# An antibody Fv against S-adenosylmethionine decarboxylase

The target was S-adenosylmethionine decarboxylase from a Thorarchaeota archaeon.

Target sequence (possibly a single domain): MMSLGVSVLIDLFGVTDPRPHQADWWERTLEDAVRVAGLTEIGLLAHQFPDQLHPGAGGLGHERPGGATAVALLAESHISVHTWPEFGRVLVDILTCGSNMDVDAVADLIEKSVPHTDMVVTRVPRGGDHE

Starting Fv, numbered sequentially along each chain: VH: QVQLVQSGAEVKKPGASVKVSCKASGYTNTSLAISWVRQAPGQGLEWMGVISYFGRTNYAQKLQGRVTMTTDTSTSTAYMELRSLRSDDTAVYYCARVVSGAAMVWGQGTTVTVSS VL: DIQMTQSPSSLSASVGDRVTITCRASEDIYNLLSWYQQKPGKAPKLLIYADDILHTGVPSRFSGSGSGTDFTLTISSLQPEDFATYYCQQGYKIWTFGQGTKLEIK

Predicted structure:
């Protein structure tokens, strides 16, 4: 009847500030998110994608800035992040055990920490009864 | 582009209540963080409170006990109810979409007049 | 509560002038400062957020600068449509607004 968990999906648009596209920035931000969520961190992994050269016509190549991906593994959940600097996008996924009341605190932290022009927050019940 | 559309003007007597709605067009099945701000005639902007994505509220201390903010995620609508109205509650009431610590999108405003 | 003090309270200027409005926070708000323009009878309109990021559709003559506690809105070449009231707002804690700066045509 009740869901086993909840996914909170946070899509950030218009993220032109370079800082939220860096892995070390997300290491710090995810540690803060775990703290405000009131949860225990089991592990954290962050990866910085290198800038990429994109060949242009007539020798006018340019670099495509690299983004970051990160995951915080928690006792009852996880928080993951993936960024696309070329689109100014950051996607944050939270999977938690449904009764975790600190999801507002995480969403509020993300909203304040990452300069953006729009933020879409969706809640999806997971693993419940289905037909 | 997202728009916030508020309910129409209200005329109330002291002691009554008012409930203002704020519908976010262009979103369905999404959680809203909505701040409410009012402006008395000829005055500056006064923050009233905020309702976060999943229903946590934080109210201006001046209004604590008289204000209730709610949301209905299925209709993408936020509500602000102010009770025990006084003449100094006469103002234009705005809802605003919270984005990056700012009021990124404003409703058109709802004039509430409190007079005996 | 974090108090936001705007200066000046009012300002007269001519089309083409460079205009500067300042906002001071009573404590560190990092870069969580925004600027709004409001014309009579209208809702406020966001100009600048996160200290210095220009909101979409806002003319490039508007710019923001500062950090911590001291912030500045600059209009590089004033246009007739810029006569309005301007507010700063901090979003670090519960929101607070500056008292406003009325910009009038000289």

All structures and binding effects described here were predicted by computation, and none was measured experimentally.

## CDR-H2 at positions 52 and 54

Step 1 made the heavy-chain mutation S52F, and predicted binding was reduced. In the starting design, Ser52 hydrogen-bonded to the target's Asp108. Phenylalanine has no hydroxyl and needs much more room beside this acidic helix, which may be why the variant could not be placed reliably. The starting design remained the current lead.

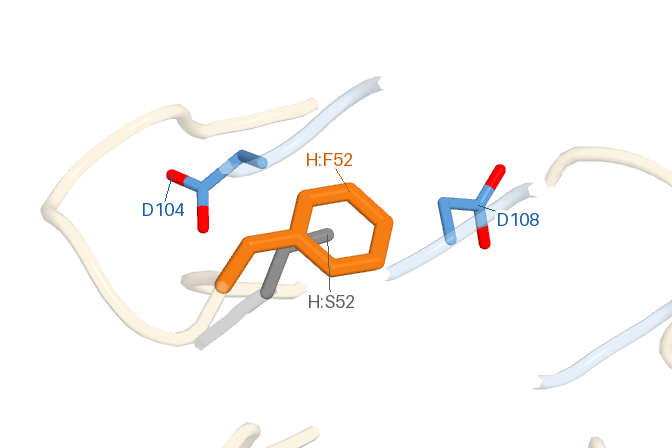
Heavy-chain S52F beside target Asp104 and Asp108, with the old side chain gray, the new one orange and target residues blue. Throughout, dashed lines are the polar contacts of just the one model drawn; only those that persist from model to model count as bonds in the text.

In step 2, heavy-chain F54D sent computed binding sharply down. Phe54 had lain against target Val8, Val103, Asp104, Val121 and Arg123, with a backbone hydrogen bond to Asp104. The variant gave no dependable binding geometry. A small, charged side chain probably covered the three valines poorly and may have been repelled by Asp104.

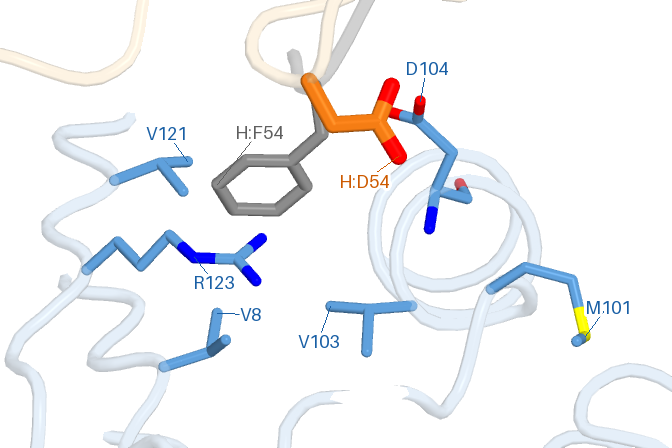
Heavy-chain F54D, overlaid on the earlier pose, with target Val8, Met101, Val103, Asp104, Val121 and Arg123.

Heavy-chain F54I, in step 3, also underperformed in silico by a wide margin, and its pose was uncertain. Isoleucine is hydrophobic, so that property alone did not seem sufficient. Both substitutions suggested that the site needed the reach and flat face of the ring, and Phe54 stayed.

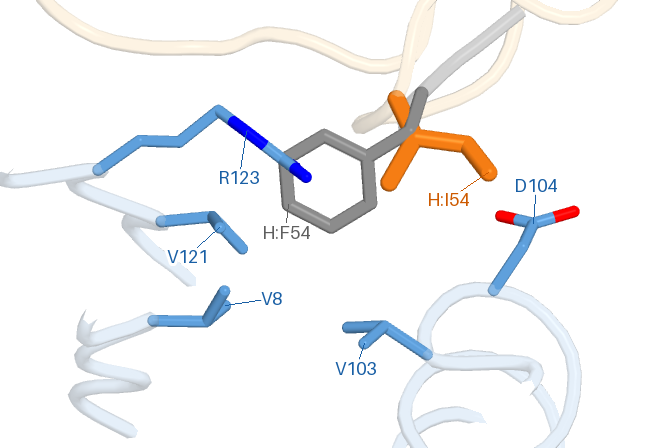
Heavy-chain F54I among target Val8, Val103, Asp104, Val121 and Arg123.

## CDR-H3 and CDR-L3

With heavy-chain S100G in step 4, predicted binding was greatly reduced. Ser100 had hydrogen-bonded through its backbone to target Glu111 and His116, and through its hydroxyl to both the backbone and side chain of His116. Glycine removes that hydroxyl and may have loosened the loop. No trustworthy pose emerged, and the serine was retained.

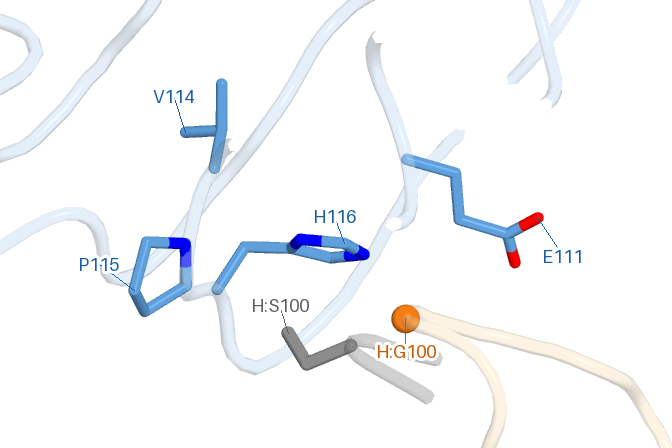
Heavy-chain S100G near target Glu111, Val114, Pro115 and His116.

Step 5 introduced light-chain I94G, which was superior by the score and became the current lead. Neither isoleucine nor glycine at this CDR-L3 position touched the target consistently. Elsewhere, heavy-chain Arg56 gained a contact with target Ala105. The effect may have come indirectly through loop shape, but the contacts did not establish a cause.

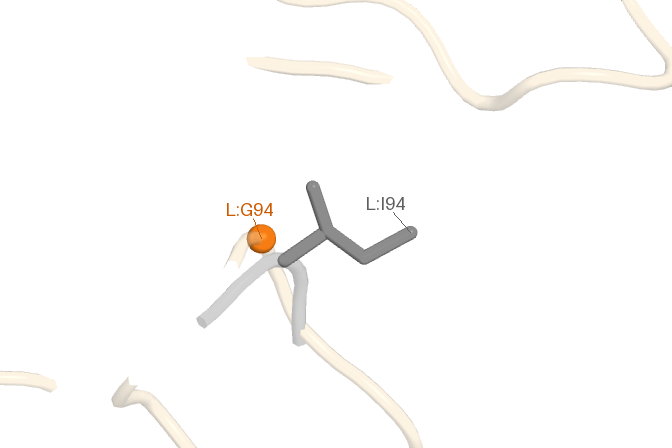
Light-chain I94G, with no target residue close enough to be drawn.

## CDR-H1, CDR-H2 and CDR-L2

Step 6 combined heavy-chain N29F+Y53K, and computed binding fell steeply. Asn29 had only grazed target Val121 and Thr122. Tyr53 had rested on target Ala107, Met119 and Val121, while its backbone hydrogen-bonded to Asp104. Lysine would put a charge on that nonpolar patch, and Phe29 might have distorted CDR-H1. With two changes and an unreliable pose, the loss could not be assigned to either.

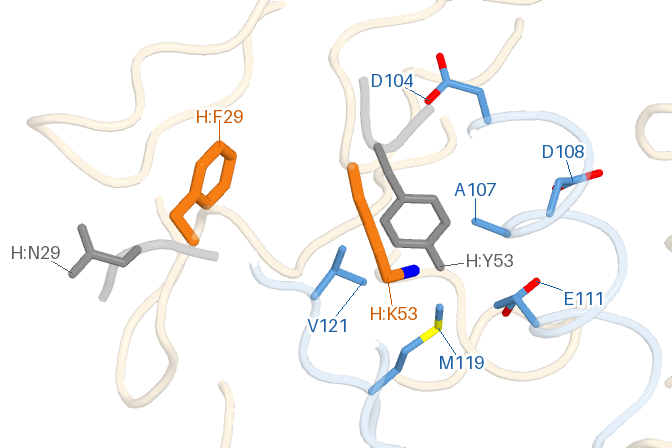
Heavy-chain N29F+Y53K with target Asp104, Ala107, Asp108, Glu111, Met119 and Val121.

The heavy-chain pair N29F+Y53W in step 7 was likewise far inferior by the score, with no well-defined pose. Tryptophan kept position 53 aromatic but may have been too large for the space tyrosine had filled. Because N29F was present in both pairs, it could equally have caused both losses. Neither pair was carried forward.

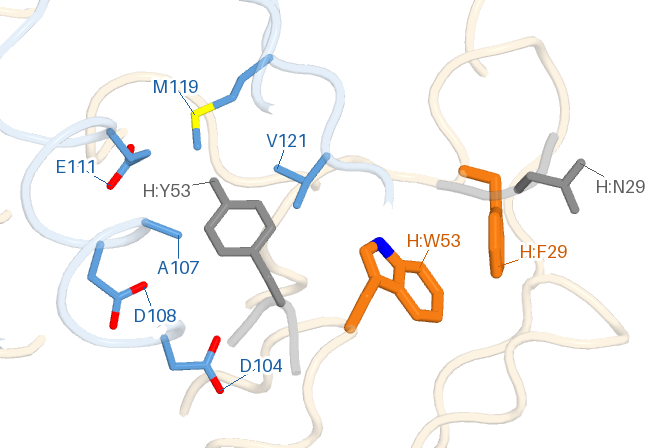
Heavy-chain N29F+Y53W, overlaid on the earlier pose, with target Asp104, Ala107, Asp108, Glu111, Met119 and Val121.

In step 8, heavy-chain R56L + light-chain A50L underperformed badly in silico and was dropped. Arg56 had formed salt bridges with target Asp102 and Asp108, contacted Asp104 and Ala105, and made a backbone hydrogen bond to Asp104. Light-chain Ala50 had sat against target Pro115. Leucine cannot form the salt bridges, and at position 50 it might have crowded the proline. The complex was too uncertain to separate these explanations.

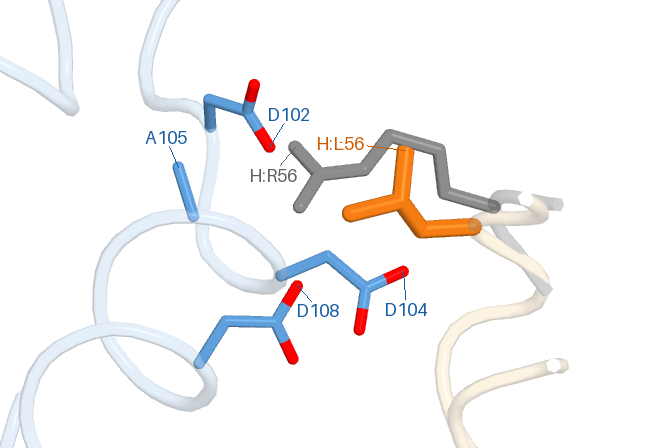
Heavy-chain R56L, overlaid on the earlier pose, beside target Asp102, Asp104, Ala105 and Asp108.

## CDR-H3 and CDR-H1 along the target's strand

Predicted binding was improved in step 9 by heavy-chain V99T, which joined I94G in the current lead. Threonine lay against target His116 and Thr117, just as valine had. Heavy-chain Met104 gained a contact with Thr117, while Ser52 lost its hydrogen bond to target Asp108 and Arg56 lost its contact with Ala105. Threonine keeps valine's branched shape and adds a hydroxyl, which may have suited these polar neighbours, although the mixed contact changes gave no clear explanation.

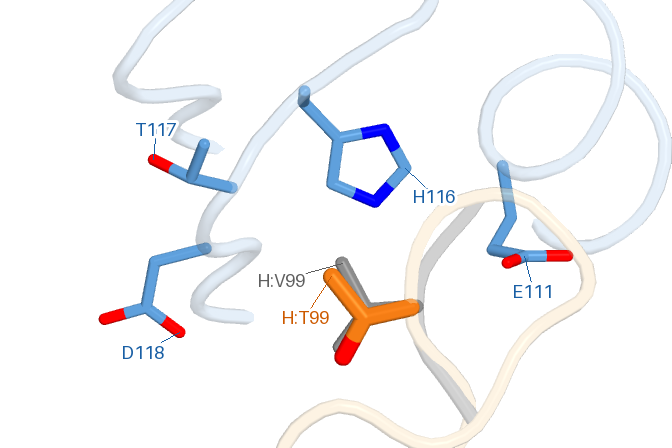
Heavy-chain V99T with target Glu111, His116, Thr117 and Asp118.

Step 10, heavy-chain T30S, left predicted binding essentially unchanged. In the current lead, Thr30 only brushed target Val120, Val121 and Thr122, and serine similarly skimmed the two valines. Heavy-chain Ser52 picked up a hydrogen bond to target Asp104. The threonine methyl group apparently contributed little, and the mutation was not adopted at this step.

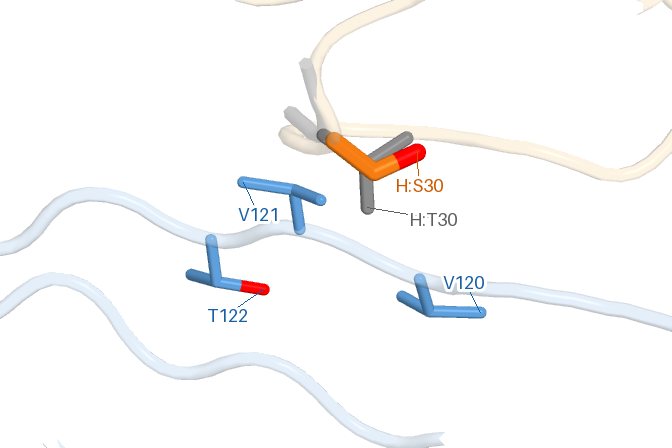
Heavy-chain T30S alongside target Val120, Val121 and Thr122.

Computed binding went far down with heavy-chain G101T in step 11. Gly101 had made a backbone hydrogen bond to target Glu111, whereas the variant had no convincing placement. A branched side chain may have blocked that close approach or disfavoured a turn that glycine adopts easily. Gly101 was kept.

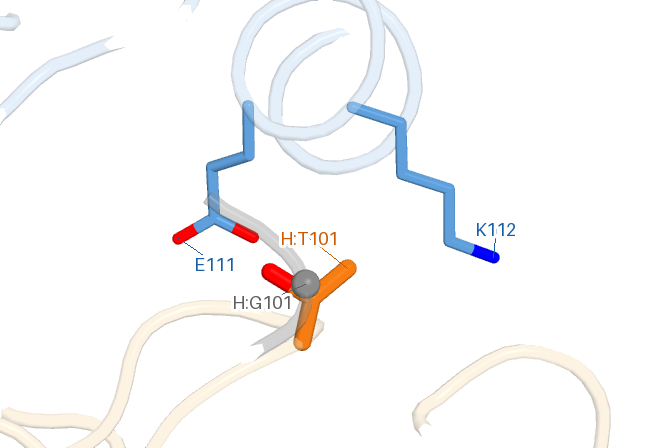
Heavy-chain G101T next to target Glu111 and Lys112.

## CDR-H1 and CDR-H2 between strand and helix

In step 12, heavy-chain T30S+Y53F outperformed the current lead in silico and replaced it. Where Thr30 had made only glancing contact, Ser30 packed against target Val120 and hydrogen-bonded to the backbone of Val121. Phe53 kept tyrosine's contacts with target Ala107, Met119 and Val121 and its backbone bond to Asp104, and added contact with Glu111. Heavy-chain Ser52 also regained its bond to target Asp108.

Removing the tyrosine hydroxyl may have let the ring settle better on this mostly nonpolar surface. Since T30S alone had been neutral, the gain seemed to need Y53F, either by itself or together with Ser30.

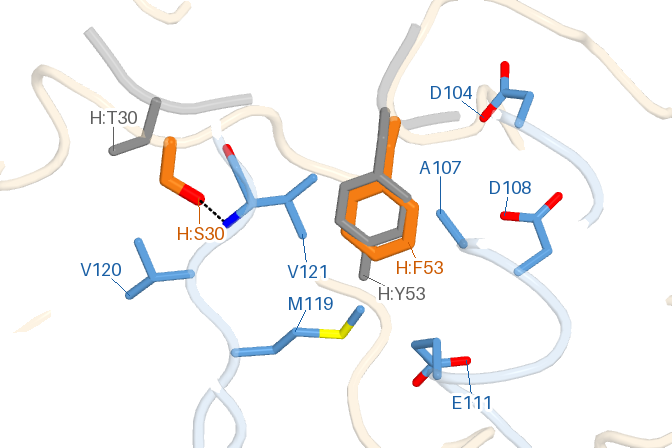
Heavy-chain T30S+Y53F with target Asp104, Ala107, Asp108, Glu111, Met119, Val120 and Val121.

## CDR-H2 at the acidic patch

Heavy-chain R56S, in step 13, strongly reduced predicted binding and was set aside. Serine hydrogen-bonded to target Asp104 but lacked arginine's salt bridges to Asp102 and Asp108 and its contact with Ala105. Other heavy-chain contacts went too: Ser30 with target Val120, the backbone pairing of Ser31 with Val121, and Ser52 with Asp108. The long, positive side chain therefore seemed to steady the wider interface, consistent with the R56L pair in step 8.

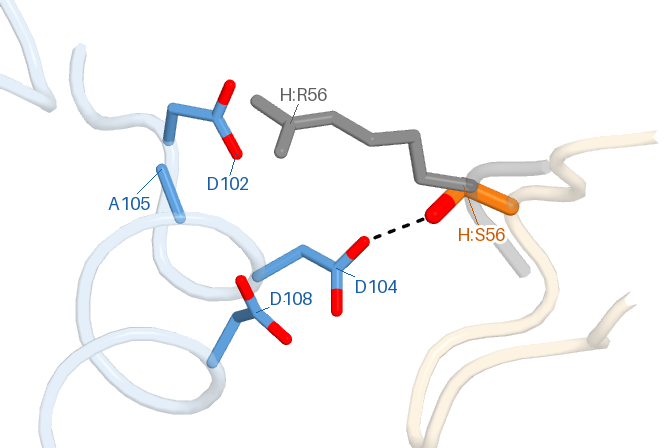
Heavy-chain R56S facing target Asp102, Asp104, Ala105 and Asp108.

Step 14 paired heavy-chain S52F+R56S, which was inferior by the score, though less severely than R56S alone. Phe52 lay against target Asp104 and Asp108 in place of serine's hydrogen bond to Asp108. Ser56 contacted Asp104 and bonded to it through backbone and side chain, but the salt bridges were again absent, and heavy-chain Val98 lost contact with target Glu111. The ring may have filled some space vacated by arginine without replacing its charge. The current lead stood.

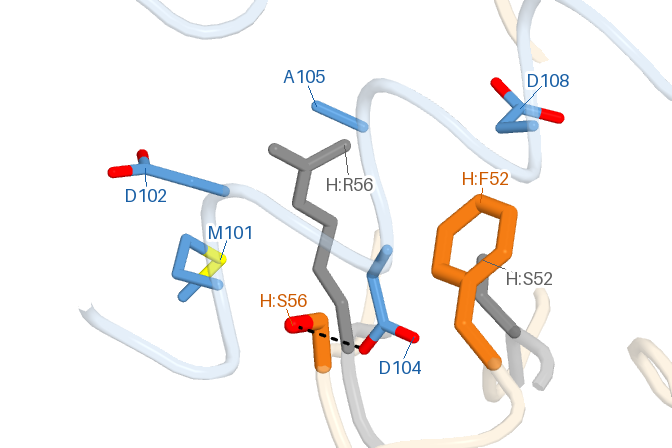
Heavy-chain S52F+R56S with target Met101, Asp102, Asp104, Ala105 and Asp108.

With heavy-chain S52Y in step 15, computed binding went down. Tyrosine rested against target Asp104 and Asp108 and, despite its hydroxyl, did not reproduce serine's hydrogen bond to Asp108. Step 9 had gained while losing that bond, so an aromatic ring crowding the carboxylates may have mattered more than the bond itself. Ser52 stayed.

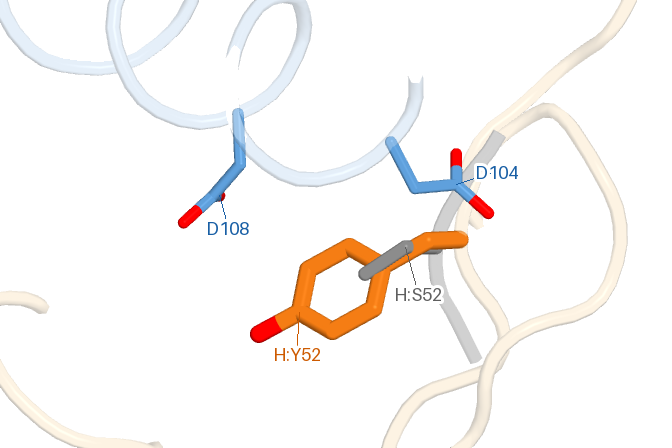
Heavy-chain S52Y beside target Asp104 and Asp108.

## The resulting design

The best design came from step 12 and carried heavy-chain T30S+Y53F+V99T and light-chain I94G. Its predicted binding was greatly improved over the start, and its interface was modelled with confidence.

Final sequence: VH: QVQLVQSGAEVKKPGASVKVSCKASGYTNSSLAISWVRQAPGQGLEWMGVISFFGRTNYAQKLQGRVTMTTDTSTSTAYMELRSLRSDDTAVYYCARVTSGAAMVWGQGTTVTVSS VL: DIQMTQSPSSLSASVGDRVTITCRASEDIYNLLSWYQQKPGKAPKLLIYADDILHTGVPSRFSGSGSGTDFTLTISSLQPEDFATYYCQQGYKGWTFGQGTKLEIK

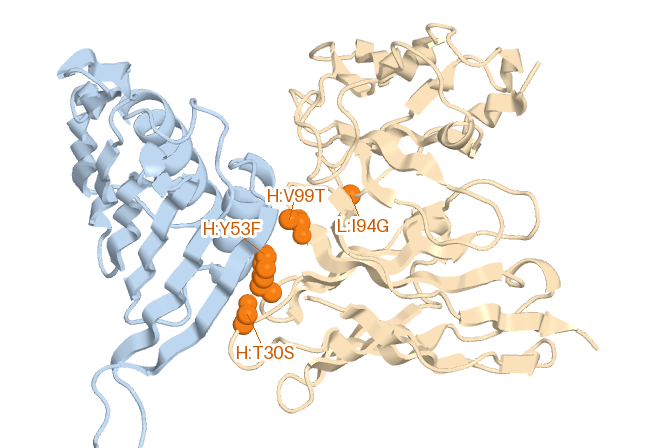
The whole final complex, with the target pale blue, the binder pale orange and side chains that differ from the start shown as orange spheres.

## What the predictions favored

In CDR-H2, the predictions favored two phenylalanines: heavy-chain Phe54 over target Val8, Val103 and Val121, and Phe53 over Ala107, Met119 and Val121. Beside them, the target's acidic patch called for a long, positive Arg56 reaching Asp102 and Asp108, a small, polar Ser52, and a loop backbone bonded to Asp104.

In heavy-chain CDR-H3, they favored Thr99 against target His116 and Thr117, a Ser100 hydroxyl for His116, and Gly101, with all three backbones bonded to Glu111. Heavy-chain Ser30 and Ser31 followed the target strand at Val121. Light-chain Gly94 was preferred without steady target contact. Heavy-chain Arg97 paired with target Asp118, and the light chain contacted Lys112 and Pro115, though these interactions were never tested singly.

On the heavy chain, the predictions argued against aromatic bulk at 52, replacing the ring at 54, losing the charge at 56, removing the hydroxyl at 100 and adding a branched side chain at 101. Heavy-chain N29F, Y53K and Y53W and light-chain A50L appeared only in unfavorable pairs, so their individual effects remained unresolved.